User: The target is a NIPSNAP domain-containing protein from Microbacteriaceae: MSDAGETRTIQLRRYELMDGVLDDFLAWFPARIVPAREAHGFRIEFAYADREVNEFVWAVSTAGDADAFAEVERAYLASPERDAAFAGEPQRVAVQHVRLVERIV

The starting binder is a nanobody, numbered sequentially rather than by an antibody scheme: EVQLVESGGGLVQPGGSLTLSCAASGSISSMYVMAWYRQAPGKKRELVAGINSGGGLNYADSVKGRFTISRDNAKNSVYLQMNSLRAEDTAVYYCAVIEPERPDGDHWGQGTLVTVSS

Predicted complex (target, then binder):
């Protein structure tokens, strides 16, 4: 399998979580967020829990450049799939750190 | 553009009560969370309580049973009733509107100081 010649835009997301919610977050995220993202053309590049500092670090990507990513993200953020994923869920993320990044390997 | 107006901070004795209020104005997405954060000197800002548009709640363990968050969706307002206040509750309290997952989607008030001292 080769990605040679394909452009992808990658967004790194690091979340500082409230105390005591990590296990609930880890149950919810793969069950609800991952399918909603994938339904909108995102690829989940990785998703890691860092229990020592109570953080969650993950990355998503889409085909194309940053403008294409922004359009996919805009549609996802307004979508019924995302609304359903968050329905009834409490606030768990205290601080988010989000930026576009470059793959090197 | 979202603007947040906070009120209700002040000086109170241990065991006392305060109610914080916050009203949001401007354009807010339908999937927002209204929340209270606090920051004590030398400490990281922490989420105290949040309430989503459907009424789902979360509280920091340190305030459960003592603090109650509520919202009035018609007024885009959130309230924090703080009872049984302790010295460790002393902090600047910030109202926030959080648009989950959106980069740069968090909006913050200027903060209101709560001091719990005898």
């Amino acid at each position: 399998m080769s990605d040679a010649g394909e452009t992808r835009t990658i967004q790194l997301r690091r979340y500082e979580l409230m105390d005591g919610v990590l296990d609930d977050f880890l149950a919810w995220f793969p069950a609800r967020i991952v399918p909603a993202r994938e339904a909108h053309g995102f690829r989940i590049e990785f998703a890691y829990a860092d229990r020592e500092v109570n953080e969650f670090v993950w990355a998503v990507s889409t085909a194309g450049d940053a403008d294409a990513f922004a359009e996919v993200e805009r549609a996802y953020l307004a979508s019924p799939e995302r609304d359903a994923a968050f329905a009834g869920e409490p606030q768990r993320v205290a601080v988010q750190h989000v930026r576009l990044v470059e793959r090197i390997v | 553009e979202v603007q947040l107006v906070e009120s209700g901070g002040g000086l109170v004795q241990p065991g006392g009560s305060l109610t914080l209020s916050c009203a949001a104005s401007g354009s807010i997405s339908s999937m927002y969370v209204m929340a209270w954060y606090r920051q004590a000197p030398g400490k990281k800002r922490e989420l105290v309580a949040g309430i989503n548009s459907g009424g789902g709640l979360n509280y920091a363990d340190s305030v459960k049973g003592r603090f109650t968050i509520s919202r009035d969706n018609a007024k885009n307002s959130v309230y924090l009733q703080m009872n049984s206040l302790r010295a460790e509750d002393t902090a600047v309290y910030y109202c926030a509107v959080i648009e989950p997952e959106r980069p740069d989607g968090d909006h913050w008030g200027q903060g209101t100081l709560v001091t719990v001292s005898s």

How does it sit on the target?

Advisor: All structures and binding effects here are computed, with no experiment behind them. In the binder's CDR3 loop, Glu101 forms salt bridges with target Arg37 and Arg82, hydrogen-bonds to Tyr76 and lies against Tyr76 and Phe86, all in helices. CDR2 meets the target loop around Gln91, while the framework reaches target Glu16, Met18 and Ala94. This is the first working design.

User: Would Gly56Asn be a step backward for this binder?

Advisor: Yes, predicted binding worsens sharply. Gly56 in CDR2 has no stable target contact, and the edited design has no reliable pose. The contacts don't explain the loss, and the working design stays.

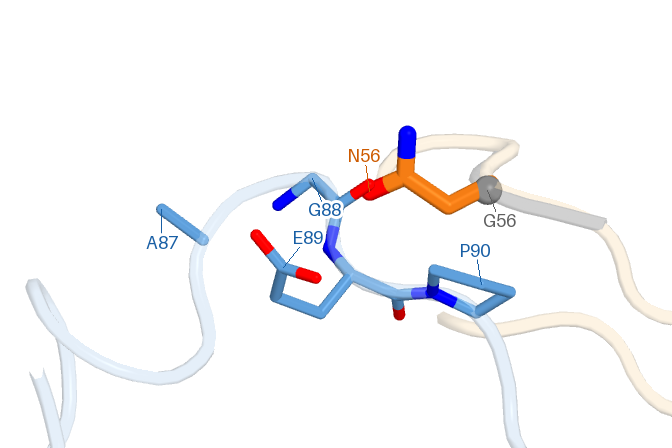
Gly56Asn overlaid on the earlier pose, with the old residue gray, the new orange and target Ala87 to Pro90 blue. Throughout, dashed lines are the polar contacts of just the one model drawn; the text goes by what most predictions agree on, which may be fewer bonds.

User: Is the Met31Arg version a better binder than the working design?

Advisor: No, it is predicted to be far poorer. Met31 in CDR1 rests against target Asp83 and Phe86; with arginine, the binder's placement becomes uncertain. A charged tip may suit that aromatic surface less than methionine does.

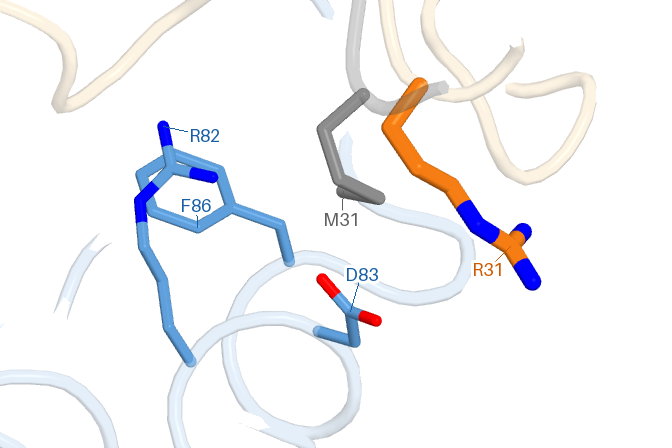
Met31Arg overlaid on the earlier pose, beside target Arg82, Asp83 and Phe86.

User: Is a design with Val33Thr, Asn58Gln and Glu101Tyr worth pursuing?

Advisor: No, modelled binding is much worse, with no dependable pose. Binder Val33 and Asn58 originally touch target Gln91, and tyrosine cannot reproduce Glu101's salt bridges. The lost charge may matter, but no edit is isolated.

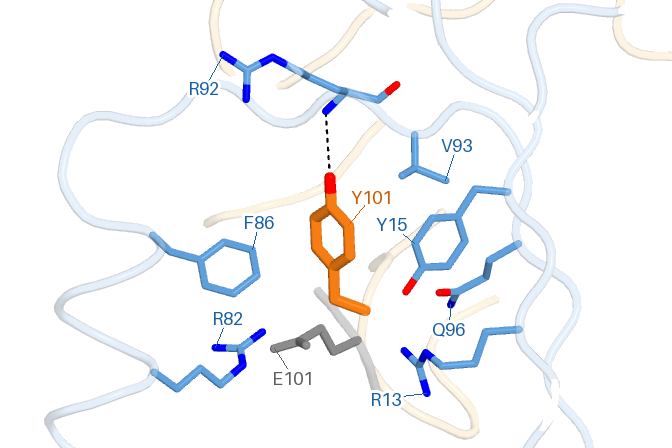
Glu101Tyr with target Arg13, Arg82 and Phe86.

User: Could Glu101Trp give the binder a tighter hold?

Advisor: No, a far looser hold is predicted, without a settled pose. A bulky, neutral indole probably cannot replace the carboxylate that pairs with target Arg37 and Arg82.

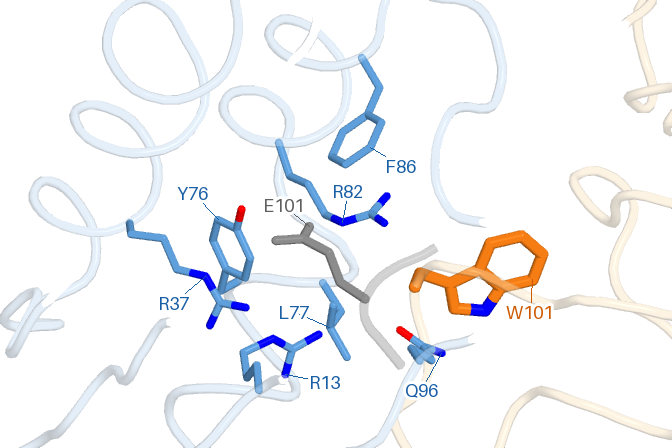
Glu101Trp among target Arg37, Tyr76, Arg82 and Phe86.

User: Pro100Ser would impair recognition of the target. True?

Advisor: True, predicted recognition suffers badly. Binder Pro100 lies against target Phe86, and its backbone hydrogen-bonds to Arg82. Serine leaves no convincing pose, perhaps because proline's ring both supplies nonpolar surface and stiffens CDR3.

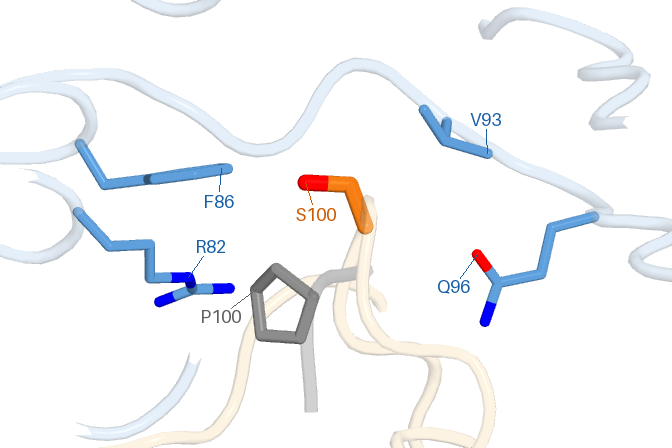
Pro100Ser near target Arg82 and Phe86.

User: Good or bad for binding: Asn52Trp, Asn58Leu and Pro100Gln?

Advisor: Very bad, by prediction, and the pose is unresolved. Binder Asn52 and Asn58 originally hydrogen-bond to the target backbone at Glu89 and Gln91, respectively. Losing their amides or Pro100's ring could each contribute.

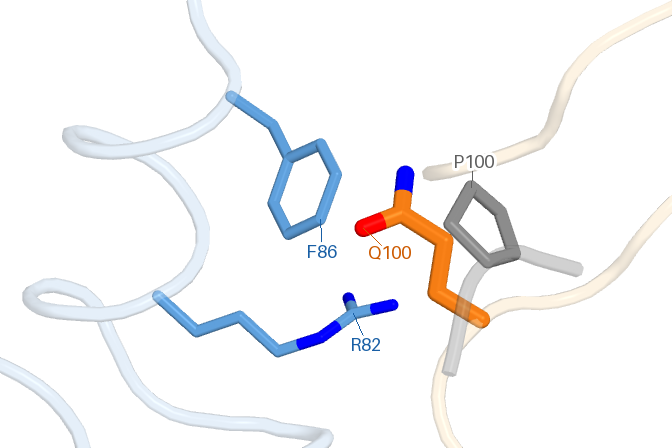
Pro100Gln overlaid on the earlier pose, by target Arg82 and Phe86.

User: Would Asn52Tyr set the binder back?

Advisor: Yes, computed binding falls steeply. Binder Asn52 bonds to the backbone of target Glu89, whereas the tyrosine design finds no clear placement. The ring may be too large so close to that loop.

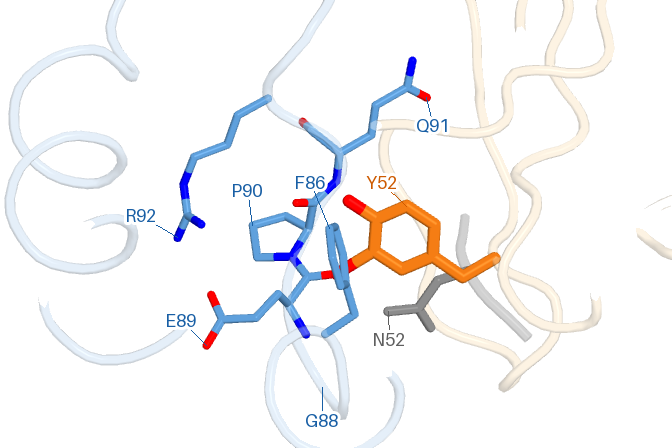
Asn52Tyr beside target Glu89, Pro90 and Gln91.

User: Do Asn58Asp, Pro100Leu and Asp106Leu make a better binder?

Advisor: No, a much poorer one is expected, with no trustworthy pose. Beforehand, binder Asn58 meets target Met18 and Gln91, Pro100 meets Arg82 and Phe86, and Asp106 grazes Gln96. Changes in charge and loop shape could both play a part.

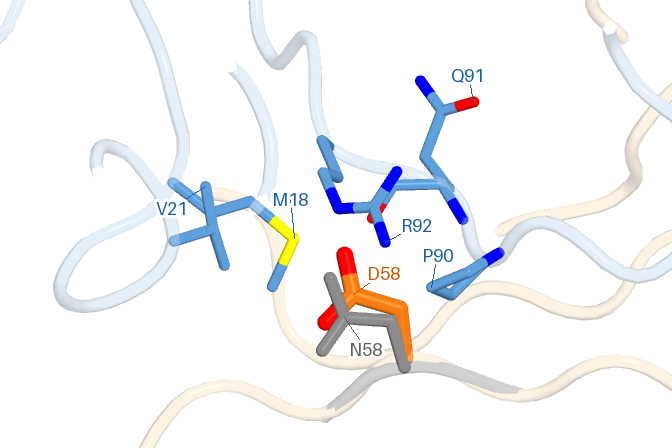
Asn58Asp overlaid on the earlier pose, near target Met18 and Gln91.

User: Is Tyr59Phe with Glu101Phe and Arg102Tyr worth following up?

Advisor: No, it is predicted to bind far worse and cannot be placed reliably. Binder Tyr59 originally brushes target Met18, while Arg102 touches Leu77 and bonds through its backbone to Gln96. Losing Glu101's charge is a plausible cause, though the effects cannot be separated.

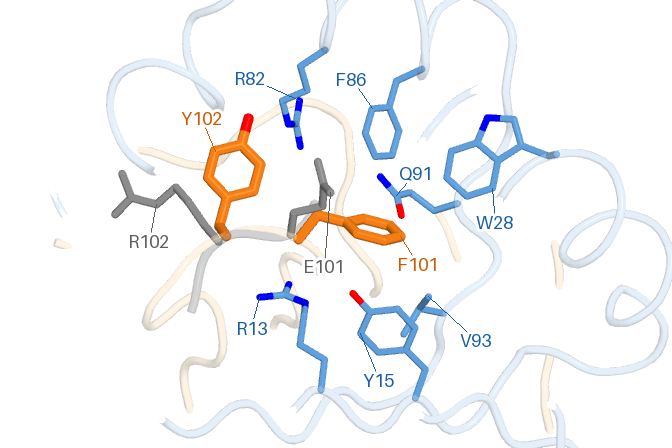
Glu101Phe and Arg102Tyr with target Arg13, Arg82 and Phe86.

User: Could Met31Asn, Val33Asp and Asn58Phe tighten the hold?

Advisor: No, the modelled hold is much looser and the pose uncertain. Polar groups replace binder Met31 and Val33, which lean on target Phe86 and Gln91, and phenylalanine lacks Asn58's hydrogen-bonding amide. Any of these might hurt.

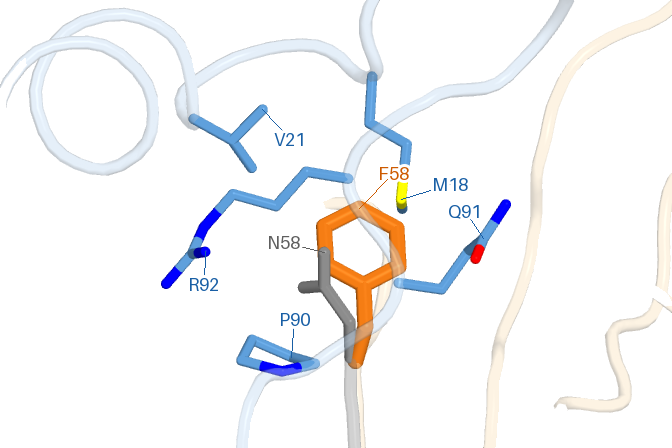
Asn58Phe overlaid on the earlier pose, beside target Met18, Pro90 and Gln91.

User: Asp106Arg would impair recognition. True?

Advisor: True, and severely in the prediction, leaving no credible pose. Asp106 in CDR3 only skims target Gln96, so direct contacts explain little. Reversing its charge might disturb the loop.

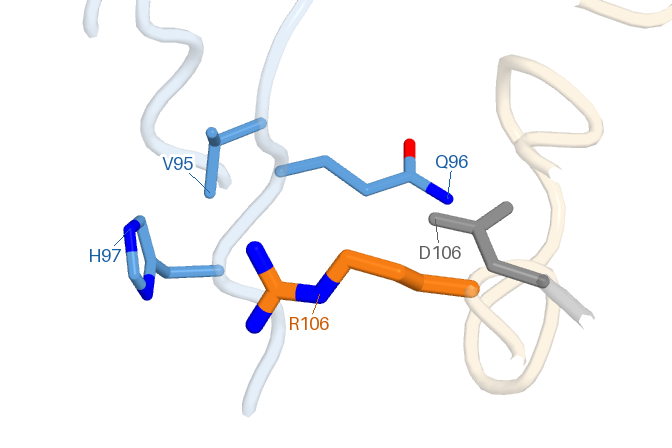
Asp106Arg near target Val95, Gln96 and His97.

User: Good or bad: Met31Asn, Gly56Tyr and Pro100Asp?

Advisor: Bad, with a large predicted loss and no firm placement. Binder Gly56 has no lasting contact to lose, but Met31 and Pro100 both cover target Phe86, which probably suits polar replacements poorly. The working design is still the starting one.

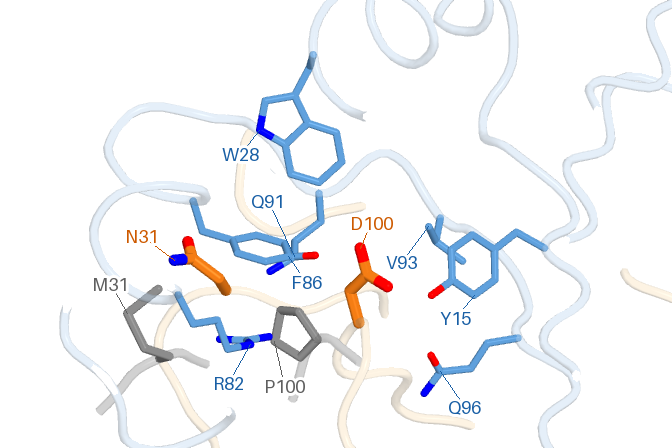
Pro100Asp and Met31Asn with target Arg82, Phe86 and Gln91.

User: Would Tyr32His, Gly56Asn and Leu57Thr be a step backward?

Advisor: No, they are a large predicted step forward, and all three enter the working design. Unlike glycine, binder Asn56 nestles against target Gly88 and Pro90. Before and after, binder position 32 has no steady contact and position 57 just grazes Pro90. Binder Pro103 gains contact with target Gln96, while Arg102 loses its backbone bond there.

Since Gly56Asn alone fares much worse, the gain appears to need one or both companions, perhaps through their effect on loop shape.

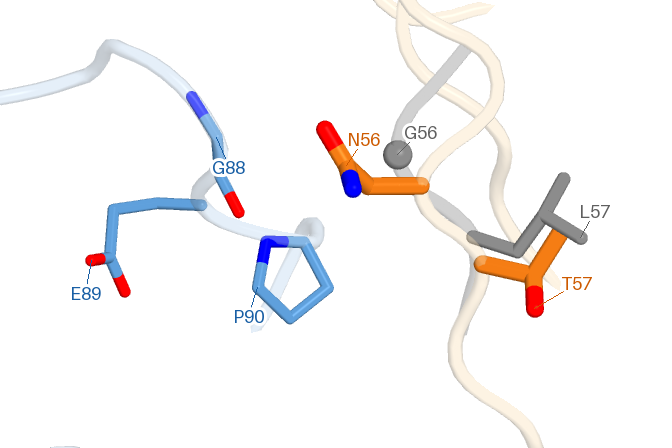
Gly56Asn and Leu57Thr beside target Gly88, Glu89 and Pro90.

User: Is the Glu101Asp version better than this working design?

Advisor: No, it is a far poorer binder in the model. Glu101 engages target Arg37, Arg82, Tyr76 and Phe86, with backbone bonds to Arg13 and Gln96. Aspartate instead forms a salt bridge with Arg13, and the pose shifts. CDR2 gains contacts with target Asp19, Val21 and Gln91, but binder Tyr37 loses its bond to Ala94, and Leu47 leaves Met18 and Ala94. The shorter acid apparently lacks the reach, so glutamate stays.

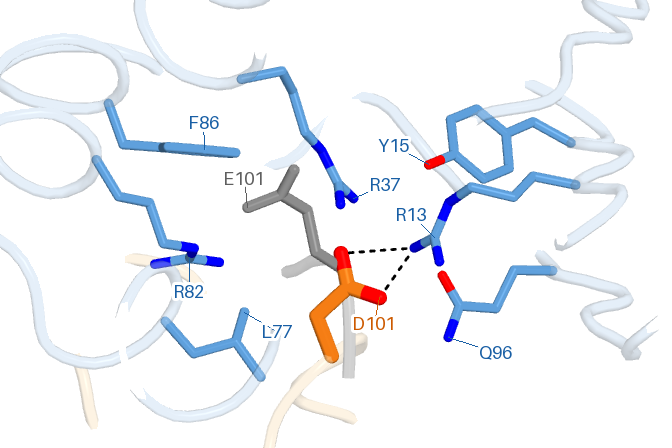
Glu101Asp among target Arg13, Arg37 and Arg82.

User: Is Arg102Lys worth pursuing for binding?

Advisor: Yes, it is predicted to bind better and joins the working design. Lysine keeps arginine's positive charge and its contact with target Leu77, while binder Glu101 loses its backbone bond to target Gln96. These contacts don't account for the gain.

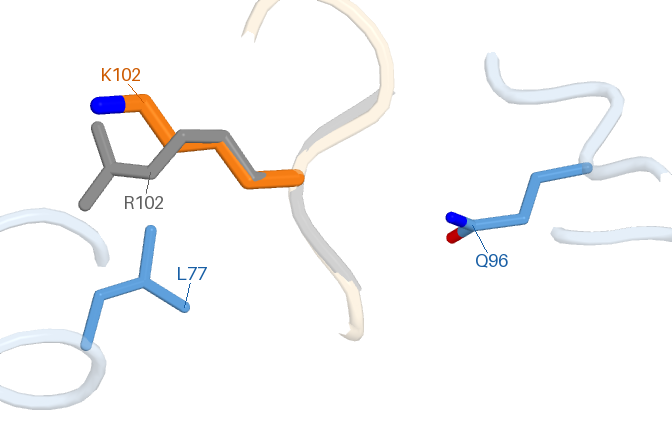
Arg102Lys with target Leu77 and Gln96.

User: Could Pro103Asn give a tighter hold?

Advisor: No, a looser one is expected, so proline stays. Binder Pro103 sits against Val98 on a target strand, whereas asparagine only brushes Gln96 and Val98. Binder Asn56 also loses contact with target Pro90. The nonpolar ring probably suits valine better than an amide does.

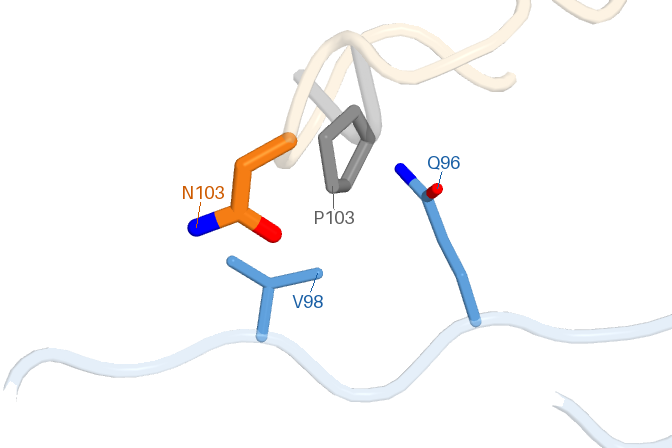
Pro103Asn near target Gln96 and Val98.

User: Asp106Asn would impair recognition. True?

Advisor: True, predicted recognition is greatly impaired. A glancing contact with target Gln96 becomes a hydrogen bond, but binder Met31 loses target Asp83, and Asn56 and Asn58 lose Pro90. Aspartate's charge may help position the binder indirectly, so the new bond appears to be a poor trade.

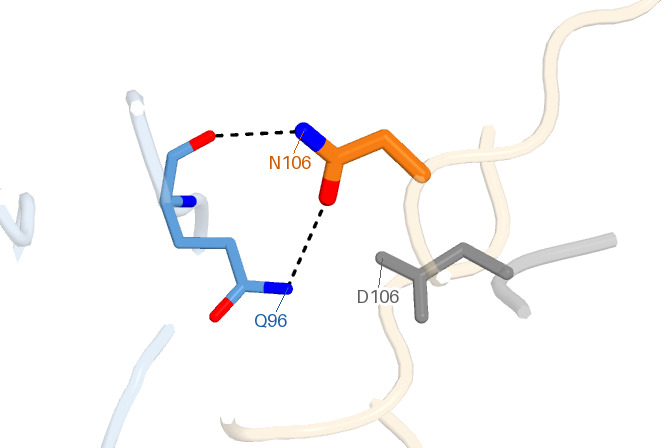
Asp106Asn beside target Gln96.

User: Which design comes out best overall?

Advisor: The one carrying Tyr32His, Gly56Asn, Leu57Thr and Arg102Lys, with a confidently modelled interface and far better predicted binding than the start: EVQLVESGGGLVQPGGSLTLSCAASGSISSMHVMAWYRQAPGKKRELVAGINSGGNTNYADSVKGRFTISRDNAKNSVYLQMNSLRAEDTAVYYCAVIEPEKPDGDHWGQGTLVTVSS

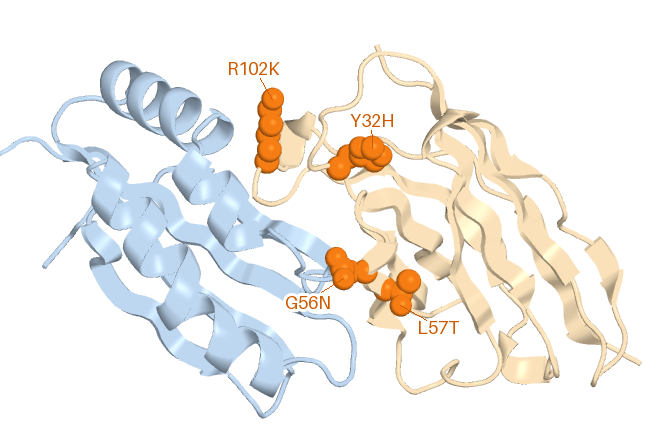
The final complex, with the target pale blue, the binder pale orange and the changed side chains as orange spheres.

User: What does this target want from a binder?

Advisor: The predictions favor glutamate at binder position 101, with the charge and length to reach target Arg37 and Arg82. Around it, they favor nonpolar Met31 and Pro100 against target Phe86, Lys102 against Leu77, and Pro103 against Val98.

Along the target loop from Gly88 to Gln91, they favor small amides at binder positions 52, 56 and 58, with Asn56 accompanied by His32 and Thr57. Support for Asn58, as for Val33, comes only from combined edits. Framework Tyr37, Lys44, Leu47 and Asp61 also contact the target, but no edit tests them.

The predictions argue against aromatics or a shorter acid at binder position 101, bulky rings at 52, polar replacements at 31, 100 or 103, and removing the negative charge at 106, however lightly that residue touches the target.